# Side-chain swaps in a minibinder against UPF0235 protein A2384_04735

A phenylalanine on a beta strand was the landmark of this site on the target, UPF0235 protein A2384_04735. Together with a leucine, a valine and a methionine, it offered nonpolar surface among charged and polar residues, including an arginine and a short acidic stretch. The starting design was a helical minibinder of 94 residues. All complexes described here were computer models, and the binding outcomes were predicted from them rather than measured.

Target sequence: MFDSLIAELAEKGIVRFFVRARPGAQRTEATEKMDDESIKISVAAPPEGGKANAALIKFLAKEFTVPAANVKIVSGKTARMKLVQIRLLGL

Starting binder sequence: MITEEEFERRIDRLVEIGERYENLPPSERGKMDPATEREMLELLAEIKEFIASIKDPSKRKKYALLFYAFNRIRREWAGGDLAAAEAEYRALAA

The predicted pose of the binder on its target:
Amino acid sequence: MFDSLIAELAEKGIVRFFVRARPGAQRTEATEKMDDESIKISVAAPPEGGKANAALIKFLAKEFTVPAANVKIVSGKTARMKLVQIRLLGL
Amino acid sequence: MITEEEFERRIDRLVEIGERYENLPPSERGKMDPATEREMLELLAEIKEFIASIKDPSKRKKYALLFYAFNRIRREWAGGDLAAAEAEYRALAA
């Protein structure tokens, strides 16, 4: 599900994409790629206290093989629709 | 009309501006300074023109989401009409 985004990250050093987050799930997993290229991700963490965001960042860092510090939610930290930015080299 | 590289630089600037507002309390809604709002409106107008030229529906919808996200930030923190942001998004994504 992330193959094209991983390729873009490798080519350009940065990728931005929207995540449609669904907290409170039993497992953190990508469930659907939407027709606007956003990715629906269920998150095994409650929505409050930044816990869902932390779990999402950890999941994406693993999927993209980057340090967690290279994954940022740059818009929509309190919304279900989140803009994620991933850099290959730290920033 | 701007190039794709110029589009990406405008997105970079919009991200930088938007980060200023991600941690603010709701009491700060409507208090964006006019110079910041003017800059956002100029950036949004330029990317809107670029997005409207995109023929691939999937890519156009993706970039329309970027427009929507930052237009919502501008409208929320400058005290604008949030419902209008959704209408602008739908027109652009169509």

The binder met the target with its first and third helices. On helix 1, Glu8 and Asp12 formed salt bridges with target Arg16, and Ile11 lay against the same arginine. Further along, Val15 touched target Val74, while Glu22 rested on target Ser75 and hydrogen-bonded to the backbone of Gly76.

On helix 3, Leu65, Leu66 and Ala69 gathered around the target's phenylalanine, Phe18, and Leu66 and Phe70 covered target Leu83. Binder Ser58, Lys61 and Lys62 faced the target's acidic stretch of Asp35, Asp36 and Glu37.

Each candidate carried one swap and was compared with the reference, meaning the best design up to that point.

## Valine 15 to methionine

Honestly, the valine 15 to methionine mutant looked like a step backward in predicted binding. On helix 1, valine had rested against target Val74. Methionine kept that contact and reached target Gln85, while binder Ile73 came up against target Ser75. The added contacts did not explain the decline, though a long, flexible chain may cost more to hold still than a compact one. Valine stayed.

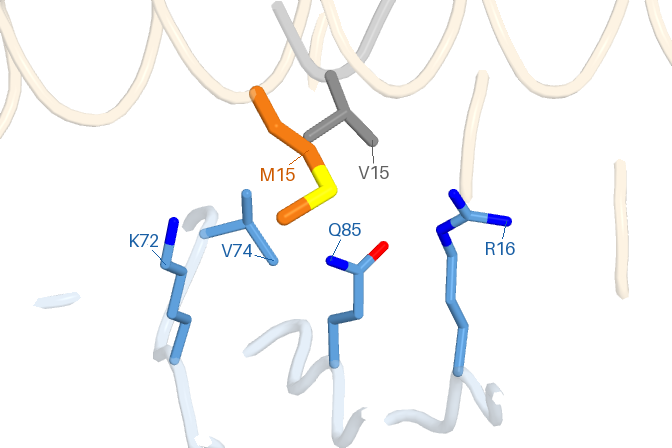
Valine 15 to methionine, with the old side chain in gray, the new one in orange, and target Arg16, Lys72, Val74 and Gln85 in blue. Throughout, dashed lines are the polar contacts of just the one model drawn; the discussion ignores those that don't recur across predictions.

## Leucine 66 to tyrosine

Leucine 66 to tyrosine, when placed in the reference, shifted predicted binding favorably. Leucine had sat on helix 3 against target Phe18 and Leu83, and tyrosine retained both while extending to target Arg16. An aromatic ring can lie against an arginine as well as against nonpolar groups, which probably suited this mixed surface. This candidate became the reference.

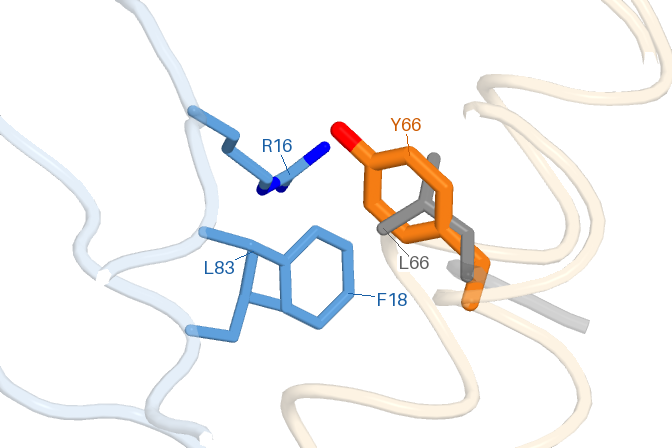
Leucine 66 to tyrosine, beside target Arg16, Phe18 and Leu83.

## Serine 58 to alanine

With serine 58 changed to alanine, the binder matched the reference in predicted binding. The helix 3 serine had hydrogen-bonded to the backbone of target Asp35, whereas alanine only grazed Asp35 and Asp36. Binder Glu22 also lost a hydrogen bond to the backbone of target Lys77. Such bonds may be worth little where water can replace them. The swap was not kept.

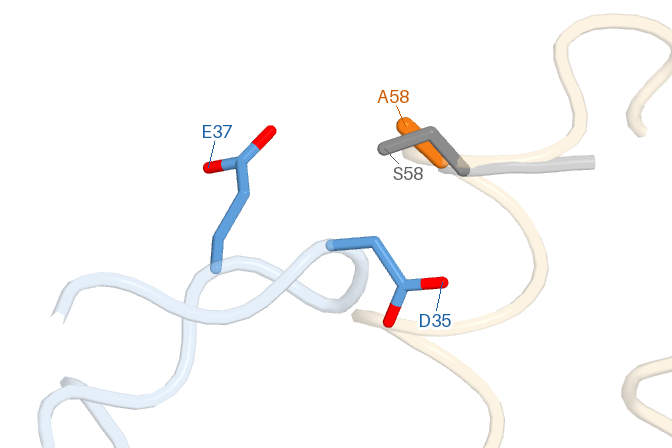
Serine 58 to alanine, with target Asp35 and Glu37.

## Isoleucine 11 to methionine

For isoleucine 11 to methionine, the predicted consequence was weaker binding. Both side chains leaned from helix 1 onto target Arg16, and binder Tyr66 gained a hydrogen bond to that arginine's backbone. The contacts gave no clear reason for the loss, although the branched shape of isoleucine may have fitted the space better. Isoleucine was retained.

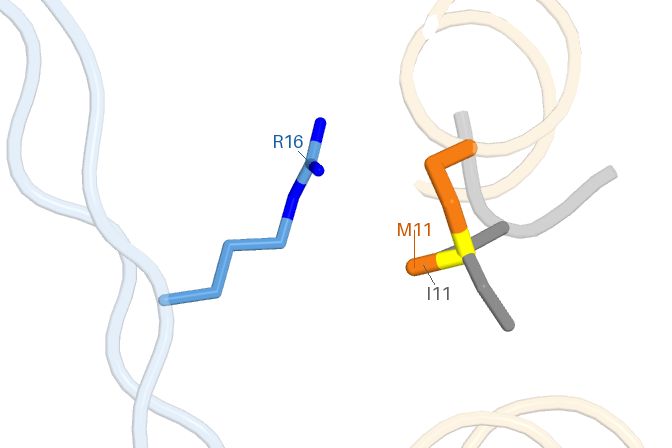
Isoleucine 11 to methionine, next to target Arg16.

## Glutamate 19 to asparagine

The glutamate 19 to asparagine mutant frankly looked like a wash in the predictions. Glutamate had formed a salt bridge from helix 1 to target Lys72, while the shorter, neutral asparagine merely brushed target Val74 and Lys77. Hydrogen bonds from binder Glu22 and Asn23 to Lys77 also disappeared. These polar links apparently contributed little on balance in this design, and the reference was unchanged.

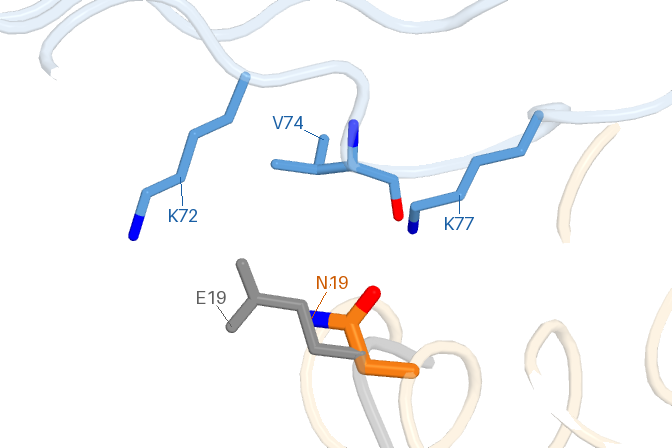
Glutamate 19 to asparagine, with target Lys72, Val74 and Lys77.

## Glutamate 19 to aspartate

Glutamate 19 to aspartate, introduced into the reference, left modelled binding where it was. Aspartate kept the negative charge and, despite being a carbon shorter, the salt bridge with target Lys72. Taken with the asparagine result, this suggested that neither length nor charge was critical here. Glutamate stayed.

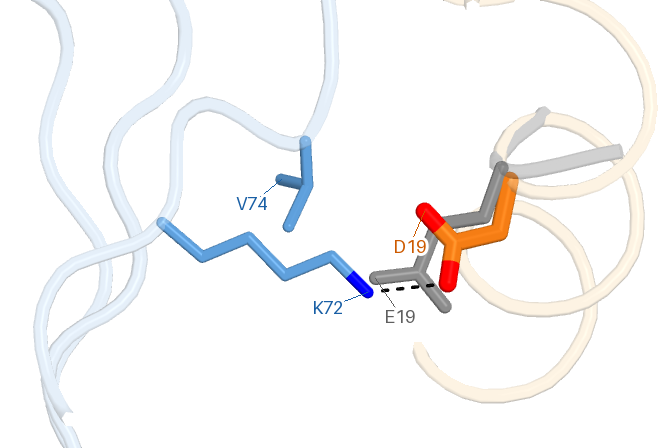
Glutamate 19 to aspartate, near target Lys72 and Val74.

## Isoleucine 11 to aspartate

With isoleucine 11 changed to aspartate, the binder was predicted to underperform the reference. Nonpolar contact with target Arg16 gave way to a salt bridge, and binder Tyr66 again bonded to the arginine's backbone. Helix 1 already offered Arg16 acidic partners, so another may not have repaid the lost packing and the cost of stripping water from a carboxylate. The swap was dropped.

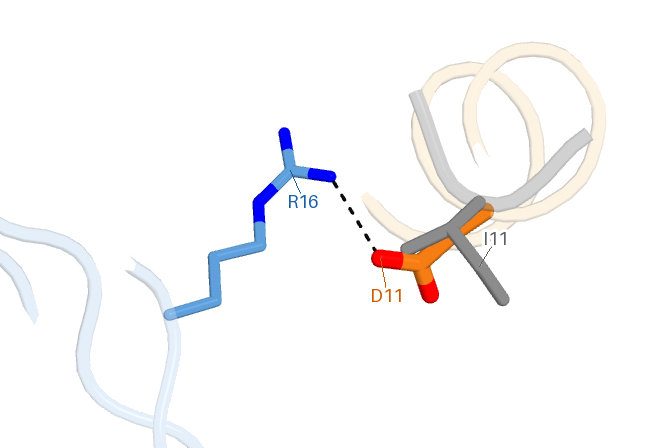
Isoleucine 11 to aspartate, with target Arg16.

## Serine 58 to leucine

In the case of serine 58 to leucine, computed binding held steady. Leucine lay against target Asp35 in place of serine's hydrogen bond to its backbone, and the backbone of binder Ala69 gained a hydrogen bond to target Ser75. Small and larger nonpolar residues had now both matched serine, suggesting a permissive position. The reference kept serine.

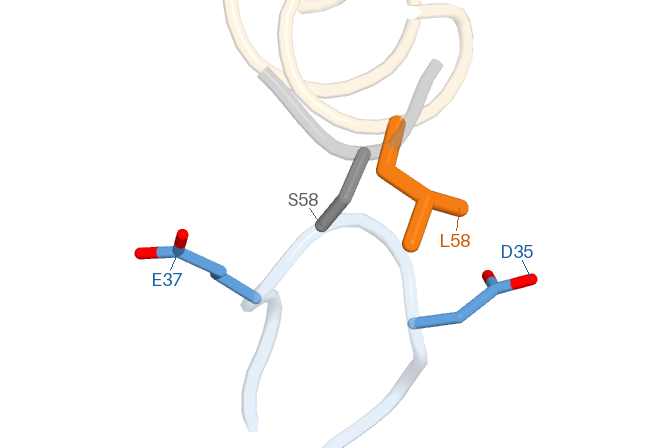
Serine 58 to leucine, beside target Asp35 and Glu37.

## Isoleucine 11 to tyrosine

Honestly, the isoleucine 11 to tyrosine mutant looked like a large step backward in the models. Tyrosine maintained contact with target Arg16 and reached target Leu83, but contacts changed across the interface. Binder Asp12 gained a salt bridge with target Arg87, binder Lys62 gained one with the target's Glu8, and binder Tyr66 bonded to the Arg16 backbone.

Along the acidic stretch, binder Ser58 and Lys61 lost their polar links to target Asp35, and Lys62 no longer rested on target Glu37. The bulky ring seemed to have pushed the binder into a different, less favorable seating. The candidate was set aside.

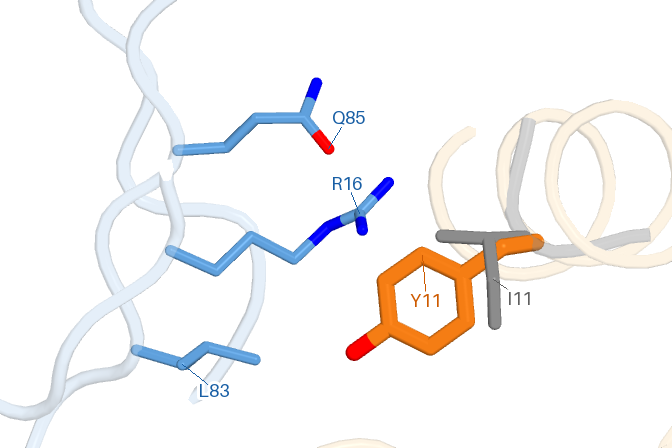
Isoleucine 11 to tyrosine, with the old binder laid onto the new pose and target Arg16, Leu83 and Gln85 drawn.

## Leucine 65 to phenylalanine

Leucine 65 to phenylalanine, when placed in the reference, shifted predicted binding unfavorably. From helix 3, either residue touched target Phe18, Asp36 and Met81. The backbone of binder Ala69 gained a hydrogen bond to target Ser75, but binder Lys61 lost its salt bridge with target Asp35. The wider, rigid ring found no new partner and may have nudged the helix out of position. Leucine stayed.

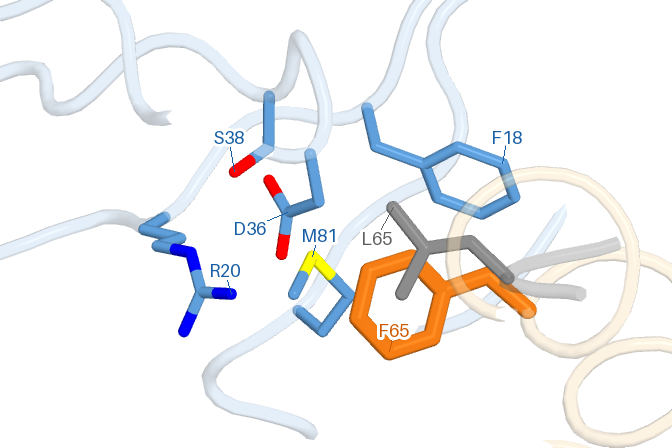
Leucine 65 to phenylalanine, among target Phe18, Arg20, Asp36, Ser38 and Met81.

## Isoleucine 11 to tryptophan

With isoleucine 11 changed to tryptophan, the binder fell far short of the reference in predicted binding. Isoleucine had lain against target Arg16, but this candidate could not be placed reliably on the target, so its contacts were unknown. Together with the tyrosine result, this suggested too little room for a large aromatic side chain. The swap was not carried forward.

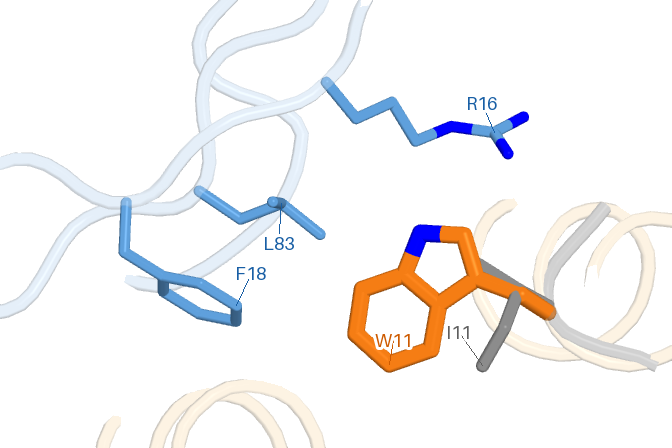
Isoleucine 11 to tryptophan, with the variant laid onto the earlier design's pose beside target Arg16, Phe18 and Leu83.

## Asparagine 23 to tyrosine

As for asparagine 23 to tyrosine, binding was predicted to hold. The helix 1 asparagine had hydrogen-bonded to target Lys77, and tyrosine did likewise while also laying its ring against the lysine. Extra contact with a flexible loop residue may have offered little stabilization. Asparagine remained.

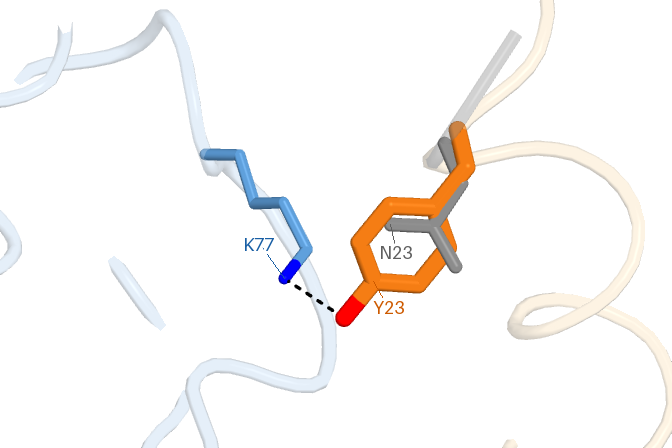
Asparagine 23 to tyrosine, next to target Lys77.

## Lysine 62 to histidine

In plain terms, the lysine 62 to histidine mutant looked like a wash for predicted binding. Lysine had reached from helix 3 to lie along target Glu37 and form a salt bridge with it. Histidine kept the packing but exchanged the bridge for a hydrogen bond to the backbone of target Asp36. The trade appeared roughly even, and lysine was kept.

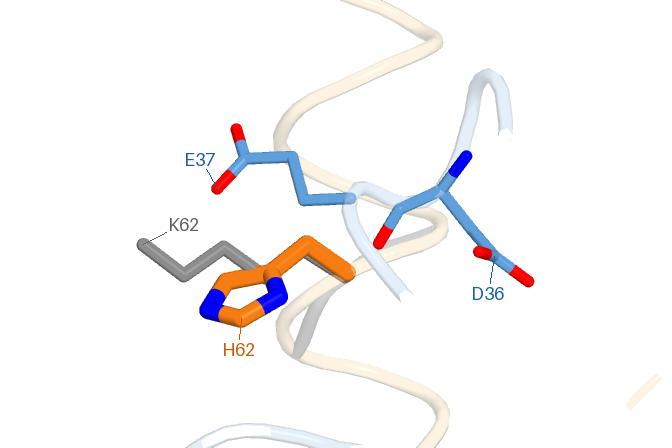
Lysine 62 to histidine, with target Asp36 and Glu37.

## Lysine 62 to arginine

Lysine 62 to arginine, set into the reference, left computed binding about where it had been. Arginine reproduced both the packing and the salt bridge with target Glu37, as might be expected of another long, positive side chain. Binder Glu22 lost its bond to the backbone of target Lys77 at no evident cost. The reference stood.

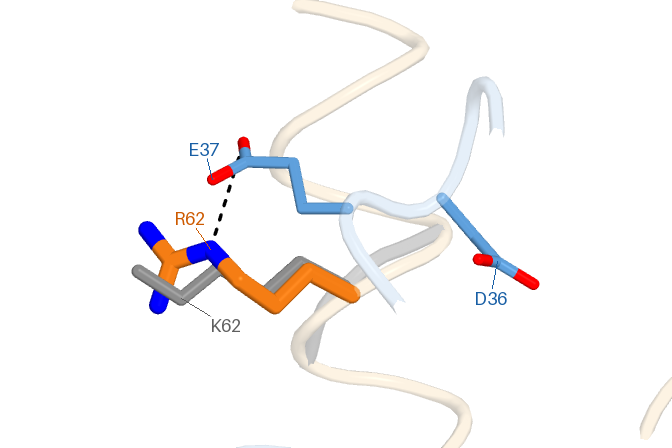
Lysine 62 to arginine, beside target Asp36 and Glu37.

## Alanine 69 to aspartate

With alanine 69 changed to aspartate, the binder outperformed the reference in predicted binding. On helix 3, alanine had touched target Phe18. Aspartate preserved that contact and added a hydrogen bond to target Ser75. Elsewhere, binder Glu19 settled against target Val74 and binder Tyr68 against target Met81, while Glu22 lost its bond to the target's Lys77 backbone.

Position 69 lay between a nonpolar ring and a polar serine, and a short hydrogen-bond acceptor plausibly served both. This candidate, carrying Tyr66 and Asp69, became the reference.

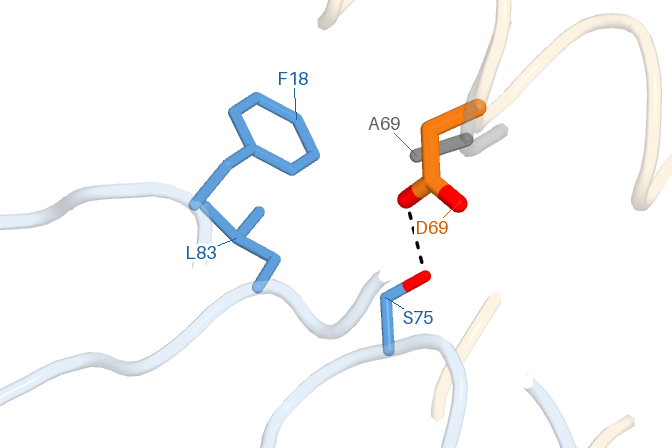
Alanine 69 to aspartate, with target Phe18, Ser75 and Leu83.

## Serine 58 to alanine alongside Asp69

When serine 58 to alanine was repeated in the new reference, predicted binding held. As before, the hydrogen bond to the backbone of target Asp35 vanished, leaving only glancing contact with Asp35 and Asp36. That bond seemed no more necessary with Asp69 present. Serine stayed.

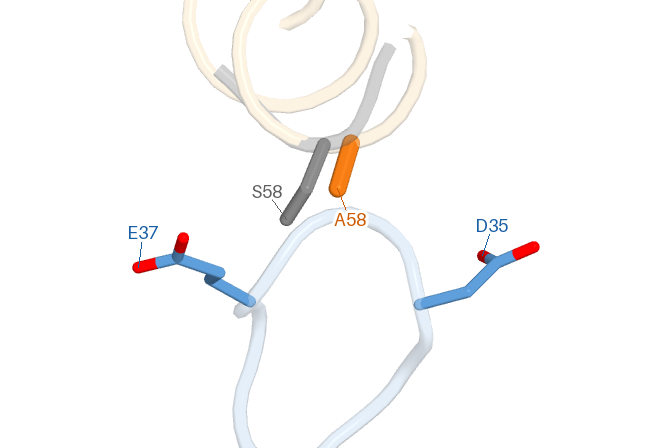
Serine 58 to alanine, near target Asp35 and Glu37.

## Alanine 45 to proline

Honestly, the alanine 45 to proline mutant looked like an improvement in predicted binding. This position lay on helix 2, where neither residue made lasting contact with the target. Binder Val15 gained contact with target Arg16, and binder Lys61 settled against target Asp35. Meanwhile, binder Ile11 came off target Arg16, Phe70 came off target Leu83, and Ser58 lost its bond to the Asp35 backbone.

These mixed changes did not explain the gain. Proline restricts the backbone and often bends or breaks a helix, so it may have altered how the binding helices were presented. The candidate became the reference, with Pro45 joining Tyr66 and Asp69.

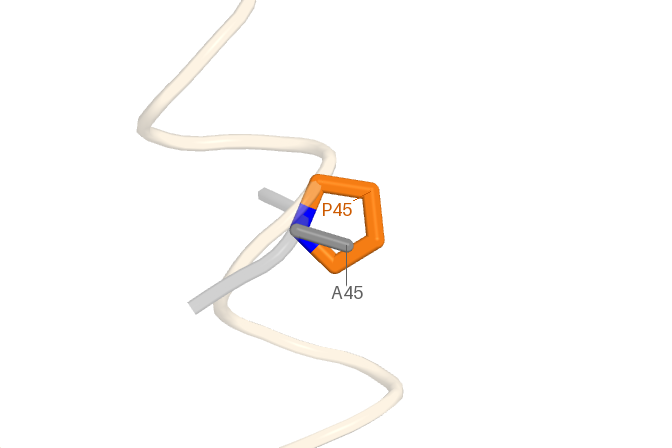
Alanine 45 to proline, with no target residue close enough to be drawn.

## Aspartate 69 to alanine

Aspartate 69 to alanine, when placed in this reference, shifted predicted binding sharply for the worse. Alanine still touched target Phe18, but the hydrogen bond to target Ser75 was gone. Binder Glu19 also lost its salt bridge with target Lys72, and Lys61 its packing against target Asp35.

Binder Ser58 regained its bond to the Asp35 backbone and Phe70 returned to target Leu83, evidently without compensating. The reversal supported a role for the link to Ser75, since aspartate was favored over alanine both with and without Pro45. Asp69 was kept.

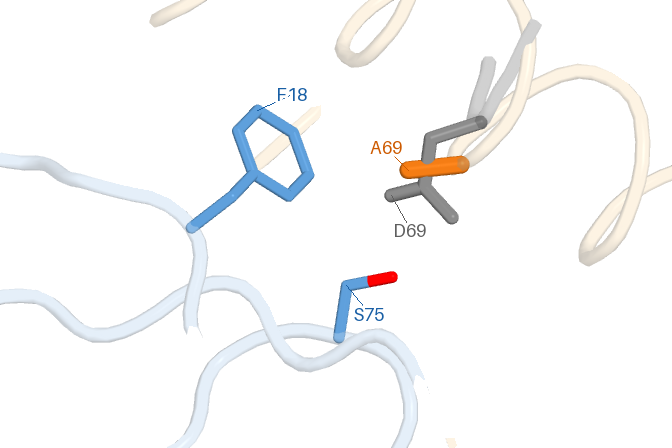
Aspartate 69 to alanine, beside target Phe18 and Ser75.

## The final design

The best design combined leucine 66 to tyrosine, alanine 69 to aspartate and alanine 45 to proline. It was predicted to bind far better than the starting design, and its interface was modelled with confidence.

Final binder sequence: MITEEEFERRIDRLVEIGERYENLPPSERGKMDPATEREMLELLPEIKEFIASIKDPSKRKKYALYFYDFNRIRREWAGGDLAAAEAEYRALAA

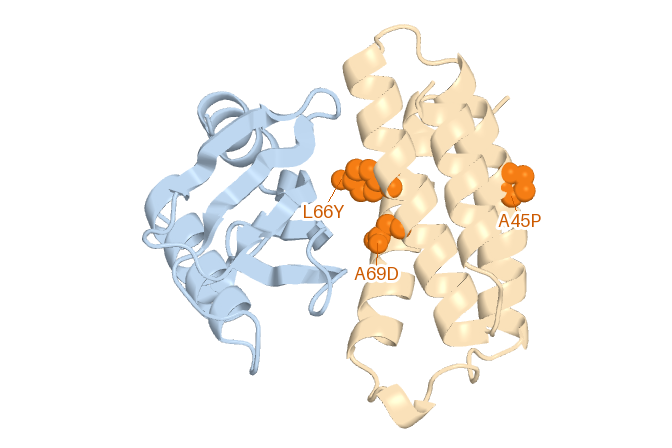
The whole final complex, with the target in pale blue, the binder in pale orange and the side chains that differ from the start as orange spheres.

## What this target wants from a binder

The predictions favored a closely fitted group of helix 3 side chains around target Phe18. Leucine did better than phenylalanine at binder position 65, while position 66 benefited from a tyrosine spanning target Arg16, Phe18 and Leu83. At position 69 they favored aspartate, which touched Phe18 and hydrogen-bonded to target Ser75.

On helix 1, the models preferred compact, branched, nonpolar residues near target Arg16 and Val74, namely isoleucine at 11 and valine at 15. Every swap at 11 preceded Pro45, however, after which Ile11 no longer lay against the arginine. Proline at 45 seemed to help indirectly, and its benefit may be specific to this scaffold.

Charge pairs completed the final interface, joining binder Asp12, Glu19, Lys61 and Lys62 to target Arg16, Lys72, Asp35 and Glu37, respectively. Binder positions 19, 23, 58 and 62 tolerated every swap tried without predicted gain, while 12 and 61 were never varied. The choices the predictions argued against were methionine at 11 or 15, aspartate at 11, phenylalanine at 65 and, most strongly, a large aromatic ring at 11 or a return to alanine at 69.